Target, a septal ring lytic transglycosylase RlpA family lipoprotein from Epilithonimonas (possibly one domain of it): MLSVVSCGSRNSSSNSSGYVITTVSYYANKFNGKKTASGETYKHSKMTGAHKSLSFGTRVEIVNVDNDKSVIIVVNDRGPLRSSREFDLSQGAFKKIADLNDGIVKIKYKILK

Starting binder, an antibody Fv: VH: QVQLVQSGAELKKPGSSVKVSCKASGYTFTSSFMNWVKQAPGQGLEWIGRIIPKKGETHYNQDFKDKATLTVDKSTNTAYMELSSLRSEDTAVYYCARQDHNLKVDWGQGTLVTVSS VL: DIQMTQSPSTLSASVGDRVTITCKASENIRMYLSWYQQKPGKAPKLLIYGADDLHTGVPSRFSGSGSGTDFTLTISSLQPDDFATYYCGQHDIDTTTFGQGTKVEVK

Computed backbone of the complex, before any changes:
Amino acid sequence: MLSVVSCGSRNSSSNSSGYVITTVSYYANKFNGKKTASGETYKHSKMTGAHKSLSFGTRVEIVNVDNDKSVIIVVNDRGPLRSSREFDLSQGAFKKIADLNDGIVKIKYKILK
Amino acid sequence: QVQLVQSGAELKKPGSSVKVSCKASGYTFTSSFMNWVKQAPGQGLEWIGRIIPKKGETHYNQDFKDKATLTVDKSTNTAYMELSSLRSEDTAVYYCARQDHNLKVDWGQGTLVTVSS
Amino acid sequence: DIQMTQSPSTLSASVGDRVTITCKASENIRMYLSWYQQKPGKAPKLLIYGADDLHTGVPSRFSGSGSGTDFTLTISSLQPDDFATYYCGQHDIDTTTFGQGTKVEVK
Repeated sequence: MLSVVSCGSRNSSSNSSGYVITTVSYYANKFNGKKTASGETYKHSKMTGAHKSLSFGTRVEIVNVDNDKSVIIVVNDRGPLRSSREFDLSQGAFKKIADLNDGIVKIKYKILK
Repeated sequence: QVQLVQSGAELKKPGSSVKVSCKASGYTFTSSFMNWVKQAPGQGLEWIGRIIPKKGETHYNQDFKDKATLTVDKSTNTAYMELSSLRSEDTAVYYCARQDHNLKVDWGQGTLVTVSS
Repeated sequence: DIQMTQSPSTLSASVGDRVTITCKASENIRMYLSWYQQKPGKAPKLLIYGADDLHTGVPSRFSGSGSGTDFTLTISSLQPDDFATYYCGQHDIDTTTFGQGTKVEVK
């Protein structure tokens, strides 16, 4: 979101635990069944996400900073291209940490091996 | 059915402010984004900004960040846009537009704000 | 910011014509594009959302296509009710921008 016009730290922030603070959103319904940049089929039910540059297959722990709920996603798509948010999550992954009605949520993330 | 009903036309003097309302019905108010759009006479559509009613978070077109303030009242399902320091170039029709997560957009009927001395 | 460029700005056409309006985004917007029709004194009306999904109640002579940066609105056989101004709009979660509009007028 160009809400980054309000805060440069929304692009990324880190703390001593290896987590980086950012925001995330999720895929619109029309994308269910369409191919991702990796060539896989996007499904709402899979724990996947989009990232601008992380290698496909990278595992990322996403933690909602407001409620401490977490999900592990696998990067299989590219984007968001213009945003303070670092990832777009599958709807299923987003639902693990928030309501779809939240739209955009503040999270911290950590890249896993 | 989604309905967005906006407040009536406003005639304002330069330097004053105006607050336009947009009352929503026919959907869960907190489940969508609310956009505001300007259309000056004879001109195209210009996005002002967006508010996420559930959390009150806003995002502004840079050209409007010092002009417009977006708020919501969740108890009345109403979105508001306040324009400050009005000038003649602020004369326009202003629309609220609800955007859901399926990319559908519903528009209010528009509010004419006229700024004249 | 993402810029949306429509062509043409004005189009003269007759009833029965096939009308094609294009919209080009300065960056990849996937399918986050909508098409609107607007008549004087009225609010914009949604025609197409998600680049190619026809909105409920919109006549089937309207269609949309494209993804990425290049998008097209087509009216297969222009009707009298179709003389209007048309806008594309990109609707990323973060931002919204509109094309400058295309006025379709009687030849």

The site is mostly loops, with short helical stretches. The light chain faces Lys30, Phe31 and the region from Arg82 to Asp88, while the heavy chain reaches Tyr26 to Asn29 and Asp99 to Ile104. Binder residues carry H: or L:, target residues have no prefix, and numbering is sequential along each chain. All the structures and binding outcomes here come from computation, and none has been measured.

The first mutant is L:Arg30Gln, in CDR-L1, where the arginine forms a salt bridge with Asp88 but sits near the like-charged Arg85. With this mutation, the target is predicted to find the binder a far looser partner. No reliable pose emerges. Pairing with Asp88 probably matters more than any repulsion from Arg85.

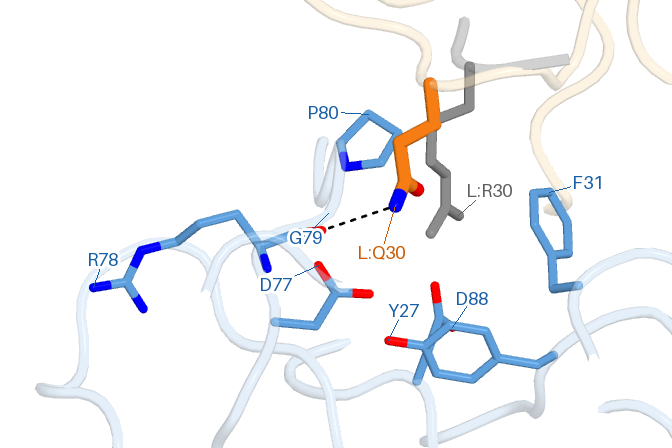
L:Arg30Gln near Arg78, Gly79 and Asp88, with the old side chain gray, the new one orange and target residues blue. Here and below, any dashes link polar atoms that lie close in one sampled model; the text goes by what most predictions agree on, which may be fewer bonds.

H:Asn102Pro replaces a CDR-H3 residue that hydrogen-bonds to Asn29 and rests against it. The model calls it likely looser than the starting design, and cannot place it with confidence. Proline lacks the side-chain amide and restricts the backbone, and either could be responsible.

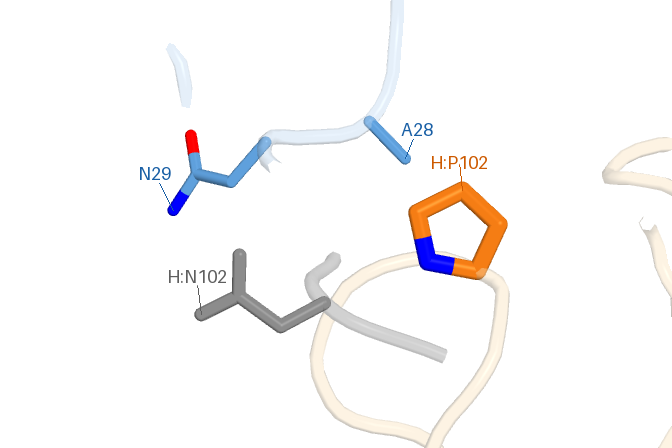
H:Asn102Pro near Ala28 and Asn29, laid onto the earlier design's pose.

L:Asp94Phe removes a CDR-L3 salt bridge to Arg85. The flag here is a large predicted affinity loss. There is no dependable pose to inspect, but a bulky, greasy ring plausibly suits this polar loop poorly.

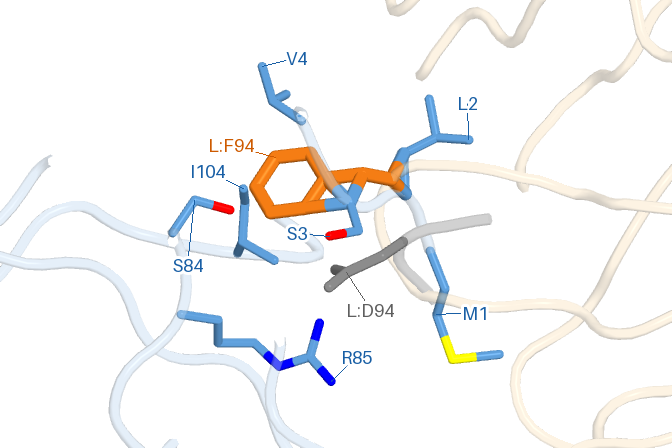
L:Asp94Phe near Ser84, Arg85 and Ile104.

L:Asp94Ser swaps the same Arg85 partner for a small polar residue. What it produces is weaker predicted binding. Serine only grazes Arg85 and Ile104. Since both replacements lose ground, the carboxylate itself seems useful, with phenylalanine perhaps paying extra for its bulk.

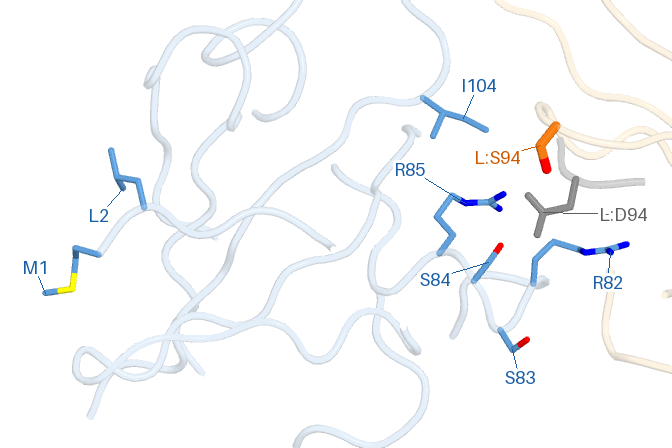
L:Asp94Ser near Ser83, Ser84, Arg85 and Ile104.

H:His101Pro alters a CDR-H3 residue that both hydrogen-bonds to and leans on Tyr26. The target is expected to find this a much looser partner. The model settles on no convincing arrangement. Proline cannot supply the imidazole's polar contact and may also distort the loop.

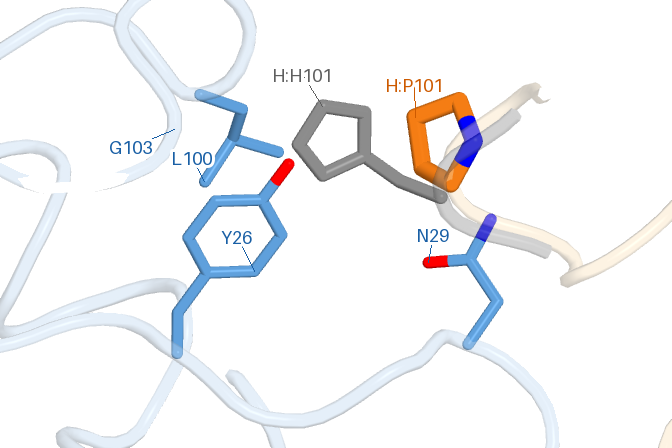
H:His101Pro near Tyr26, Asn29 and Gly103.

H:Leu103Ile changes the branching of the CDR-H3 side chain lying against Ala28. Computed binding is about on par with the start, so leucine stays. Isoleucine still covers Ala28, suggesting that either shape will do. Elsewhere, H:Lys55 gains a hydrogen bond to the Ile104 backbone and L:Arg30 meets Phe31, without evident benefit.

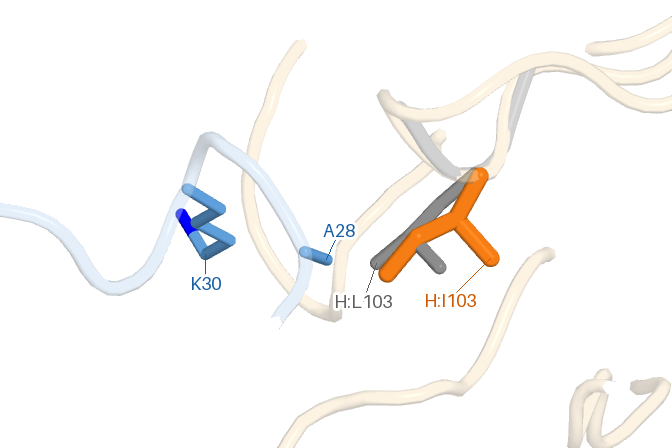
H:Leu103Ile beside Ala28 and Lys30.

L:Gly50Val adds a side chain in CDR-L2, where the glycine backbone hydrogen-bonds to Lys30. The prediction flags a steep loss of affinity and offers no trustworthy pose. Valine may crowd Lys30 or disfavor a backbone shape that glycine adopts easily.

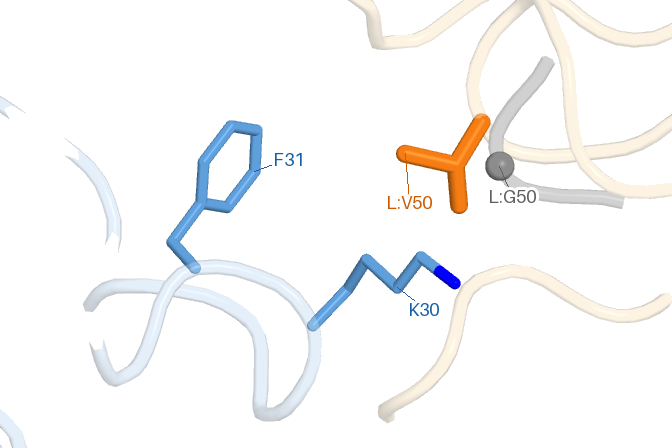
L:Gly50Val beside Lys30 and Phe31.

L:Asp92Asn neutralizes the other CDR-L3 aspartate paired with Arg85. The result is tighter predicted binding, and this becomes the best design so far. L:Asn92 hydrogen-bonds to Arg85 through its own backbone, H:Lys55 bonds to the backbones of Asp102 and Ile104, and L:Arg30 touches Phe31. Some of these also appeared with H:Leu103Ile, so they don't fully explain the gain. Perhaps, with L:Asp94 nearby, this charge costs more to desolvate than it repays.

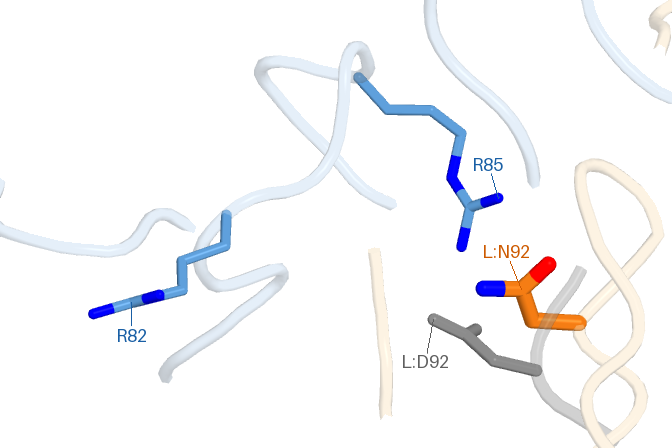
L:Asp92Asn near Arg82 and Arg85.

With L:Asn92 carried forward, H:Phe33Leu shrinks the CDR-H1 residue resting on Gly103. The target should find this a looser partner, according to the model. Leucine keeps no consistent contact, probably because it cannot reach as far as the ring does.

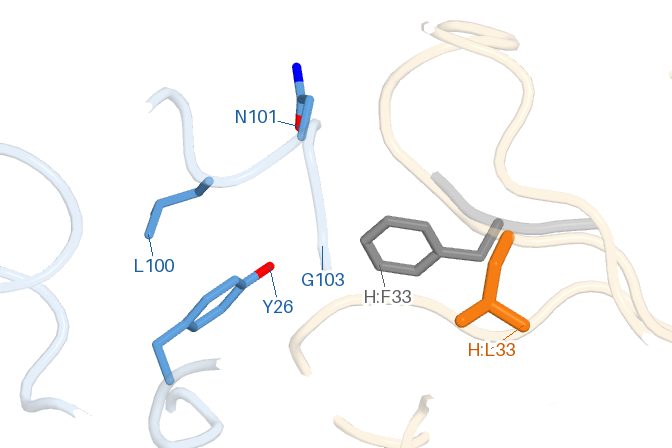
H:Phe33Leu near Tyr26, Leu100 and Gly103.

L:Tyr32Phe takes the hydroxyl off a CDR-L1 ring that sits against Phe31. It comes out as likely far looser than the best design so far, with no well-defined pose. Ring packing alone doesn't explain that, so I suspect a polar role for the hydroxyl, possibly with nearby Asp88.

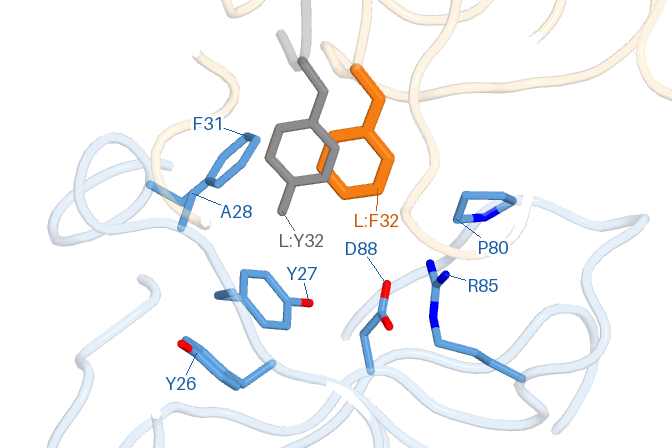
L:Tyr32Phe near Phe31, Pro80 and Asp88.

H:Glu57Lys reverses a charge in CDR-H2, at a residue that just brushes Ile104. The flag is a large computed drop in affinity, and placement is uncertain. So faint a contact cannot account for it. More positive charge beside H:Lys54 and H:Lys55 may be unfavorable, though that is a guess.

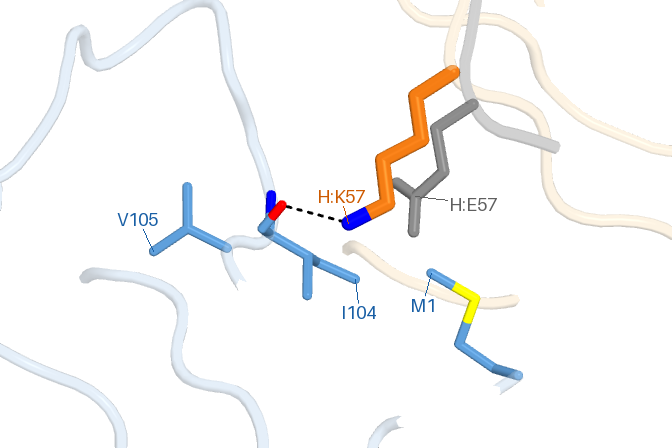
H:Glu57Lys near Ile104 and Val105.

L:Tyr32Val returns to the tyrosine against Phe31, this time removing the whole ring. It yields much weaker predicted binding. Valine still touches Phe31, and CDR-L3 gains hydrogen bonds to Arg85 and Ser83, but H:Lys55 loses its backbone partners and H:His101 leaves Leu100. Both replacements lack the hydroxyl, which suggests that a hydrophobic contact is not enough here.

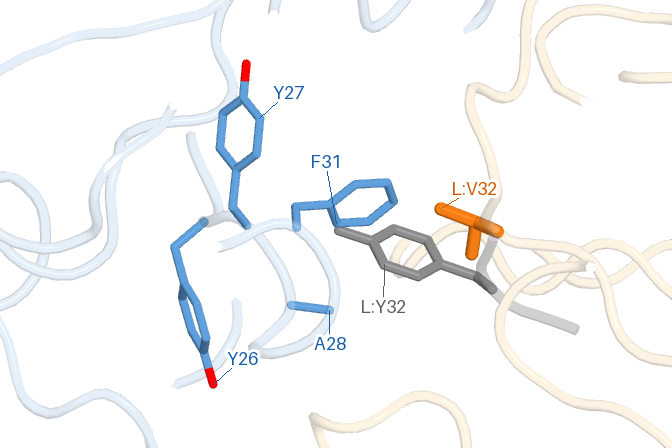
L:Tyr32Val near Tyr27, Ala28 and Phe31.

H:Thr30Asn changes a CDR-H1 residue that skims Asn101. The target is predicted to find this an essentially unchanged partner, and threonine stays. Asparagine is just as peripheral, which probably explains the tolerance. A contact between L:Glu27 and Arg82 disappears at no apparent cost.

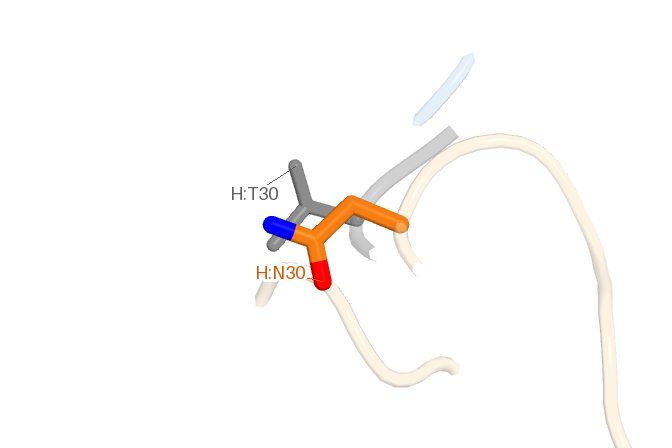
H:Thr30Asn, with no target residue close enough to be drawn.

L:Arg30Tyr replaces the arginine, which now lies against Tyr27 and Phe31, bonds to the Arg78 backbone and pairs with Asp88. The model rates it far looser than the best design so far. Tyrosine hardly reaches Arg78, and the bonds from L:Asn92 to Arg85 and H:Lys55 to Asp102 go too. Together with glutamine, this points to a need for arginine's charge and reach.

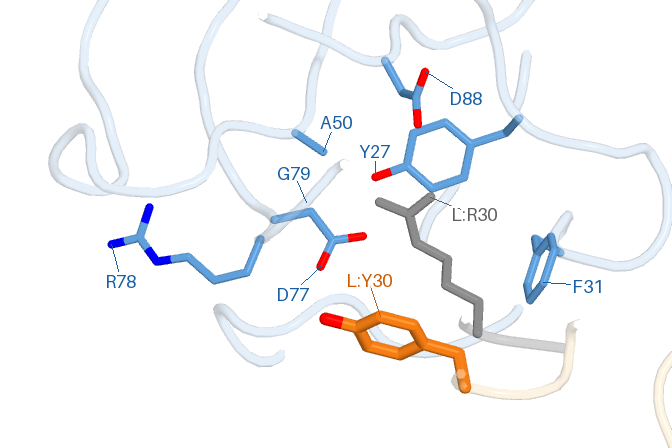
L:Arg30Tyr near Tyr27, Phe31, Arg78 and Asp88.

H:Lys55Phe replaces a CDR-H2 lysine that lies against Asp102 and hydrogen-bonds to the backbones of Asp102 and Ile104. The flag is a predicted affinity gain, making this the best design so far. The pose shifts, and the ring settles on Thr23, Val105 and Lys106. H:Phe33 moves from Gly103 to Ile104, H:Arg50 bonds to Ser84, and H:Lys54 trades its Asp99 salt bridge for the Ile104 backbone. Covering nonpolar surface on these strands probably helps, although that can't be separated from the shift.

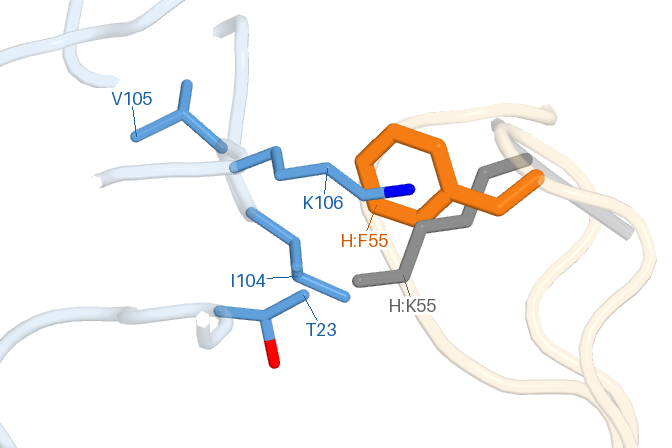
H:Lys55Phe near Thr23, Val105 and Lys106, with the old binder laid onto the new pose.

With H:Phe55 also retained, L:Ile29Leu reshapes a CDR-L1 residue that rests on Pro80. It produces weaker modelled binding. Leucine has no lasting target contact, and the L:Tyr32 bond to Asp88 is lost, along with the H:Arg50 and L:Arg30 contacts to Ser84 and Gly79. New contacts along Arg82 to Ser84 apparently don't compensate. Isoleucine's branching may help position the loop.

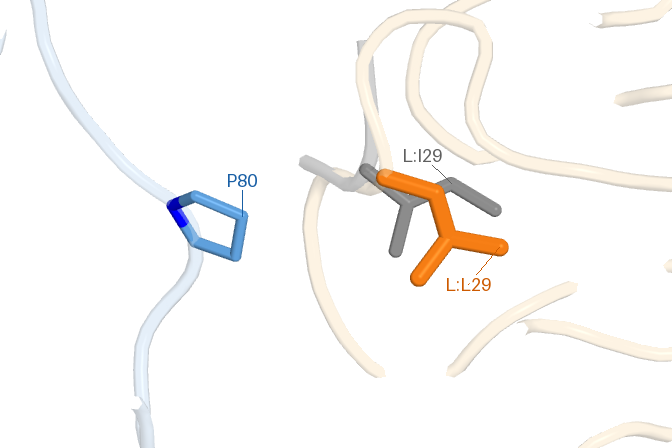
L:Ile29Leu beside Pro80.

H:Ser32Asp adds a charge in CDR-H1, where serine only grazes Ile104. The target is expected to find this much the same partner, so serine stays. Aspartate remains on the fringe. Contacts to Ser84, Pro80 and Gly79 drop out while others form, including H:Lys54 to the Asp102 backbone, so I wouldn't treat any one of them as decisive.

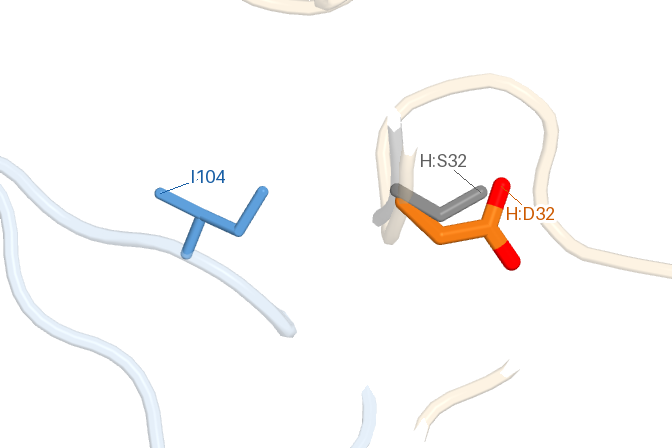
H:Ser32Asp beside Ile104.

The best design overall combines L:Asp92Asn and H:Lys55Phe. It is predicted to bind far better than the start, with moderate confidence in the modelled interface.

Final sequence: VH: QVQLVQSGAELKKPGSSVKVSCKASGYTFTSSFMNWVKQAPGQGLEWIGRIIPKFGETHYNQDFKDKATLTVDKSTNTAYMELSSLRSEDTAVYYCARQDHNLKVDWGQGTLVTVSS VL: DIQMTQSPSTLSASVGDRVTITCKASENIRMYLSWYQQKPGKAPKLLIYGADDLHTGVPSRFSGSGSGTDFTLTISSLQPDDFATYYCGQHNIDTTTFGQGTKVEVK

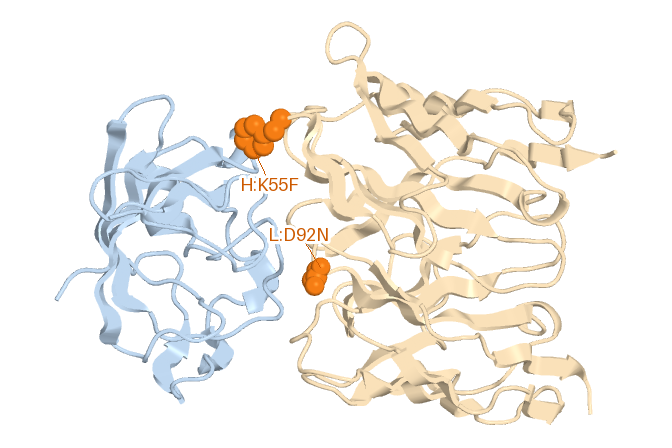
The final complex, with the target pale blue, the binder pale orange and side chains that differ from the start as orange spheres.

On the light chain, the predictions favor arginine at L:30, by the Arg78 backbone, and tyrosine at L:32, whose ring meets Phe31 and Pro80 while it hydrogen-bonds to Asp88. They prefer isoleucine at L:29 and glycine at L:50, where Lys30 also pairs with L:Asp52 and L:Asp53. CDR-L3 does best with a neutral amide at L:92, now against Pro80, and aspartate at L:94, now bonded to Ser83 and Ser84.

On the heavy chain, they favor aromatic rings at H:33 and H:55, covering Ile104 and the Thr23, Val105 and Lys106 patch. CDR-H3 keeps polar H:His101 and H:Asn102 facing Ser25 to Asn29, with an aliphatic residue at H:103. The peripheral H:30 and H:32 tolerate the polar swaps tried. The models argue against proline at H:101 or H:102, lysine at H:57, bulk at L:50 or L:94, and removing either the L:Arg30 charge or the L:Tyr32 hydroxyl.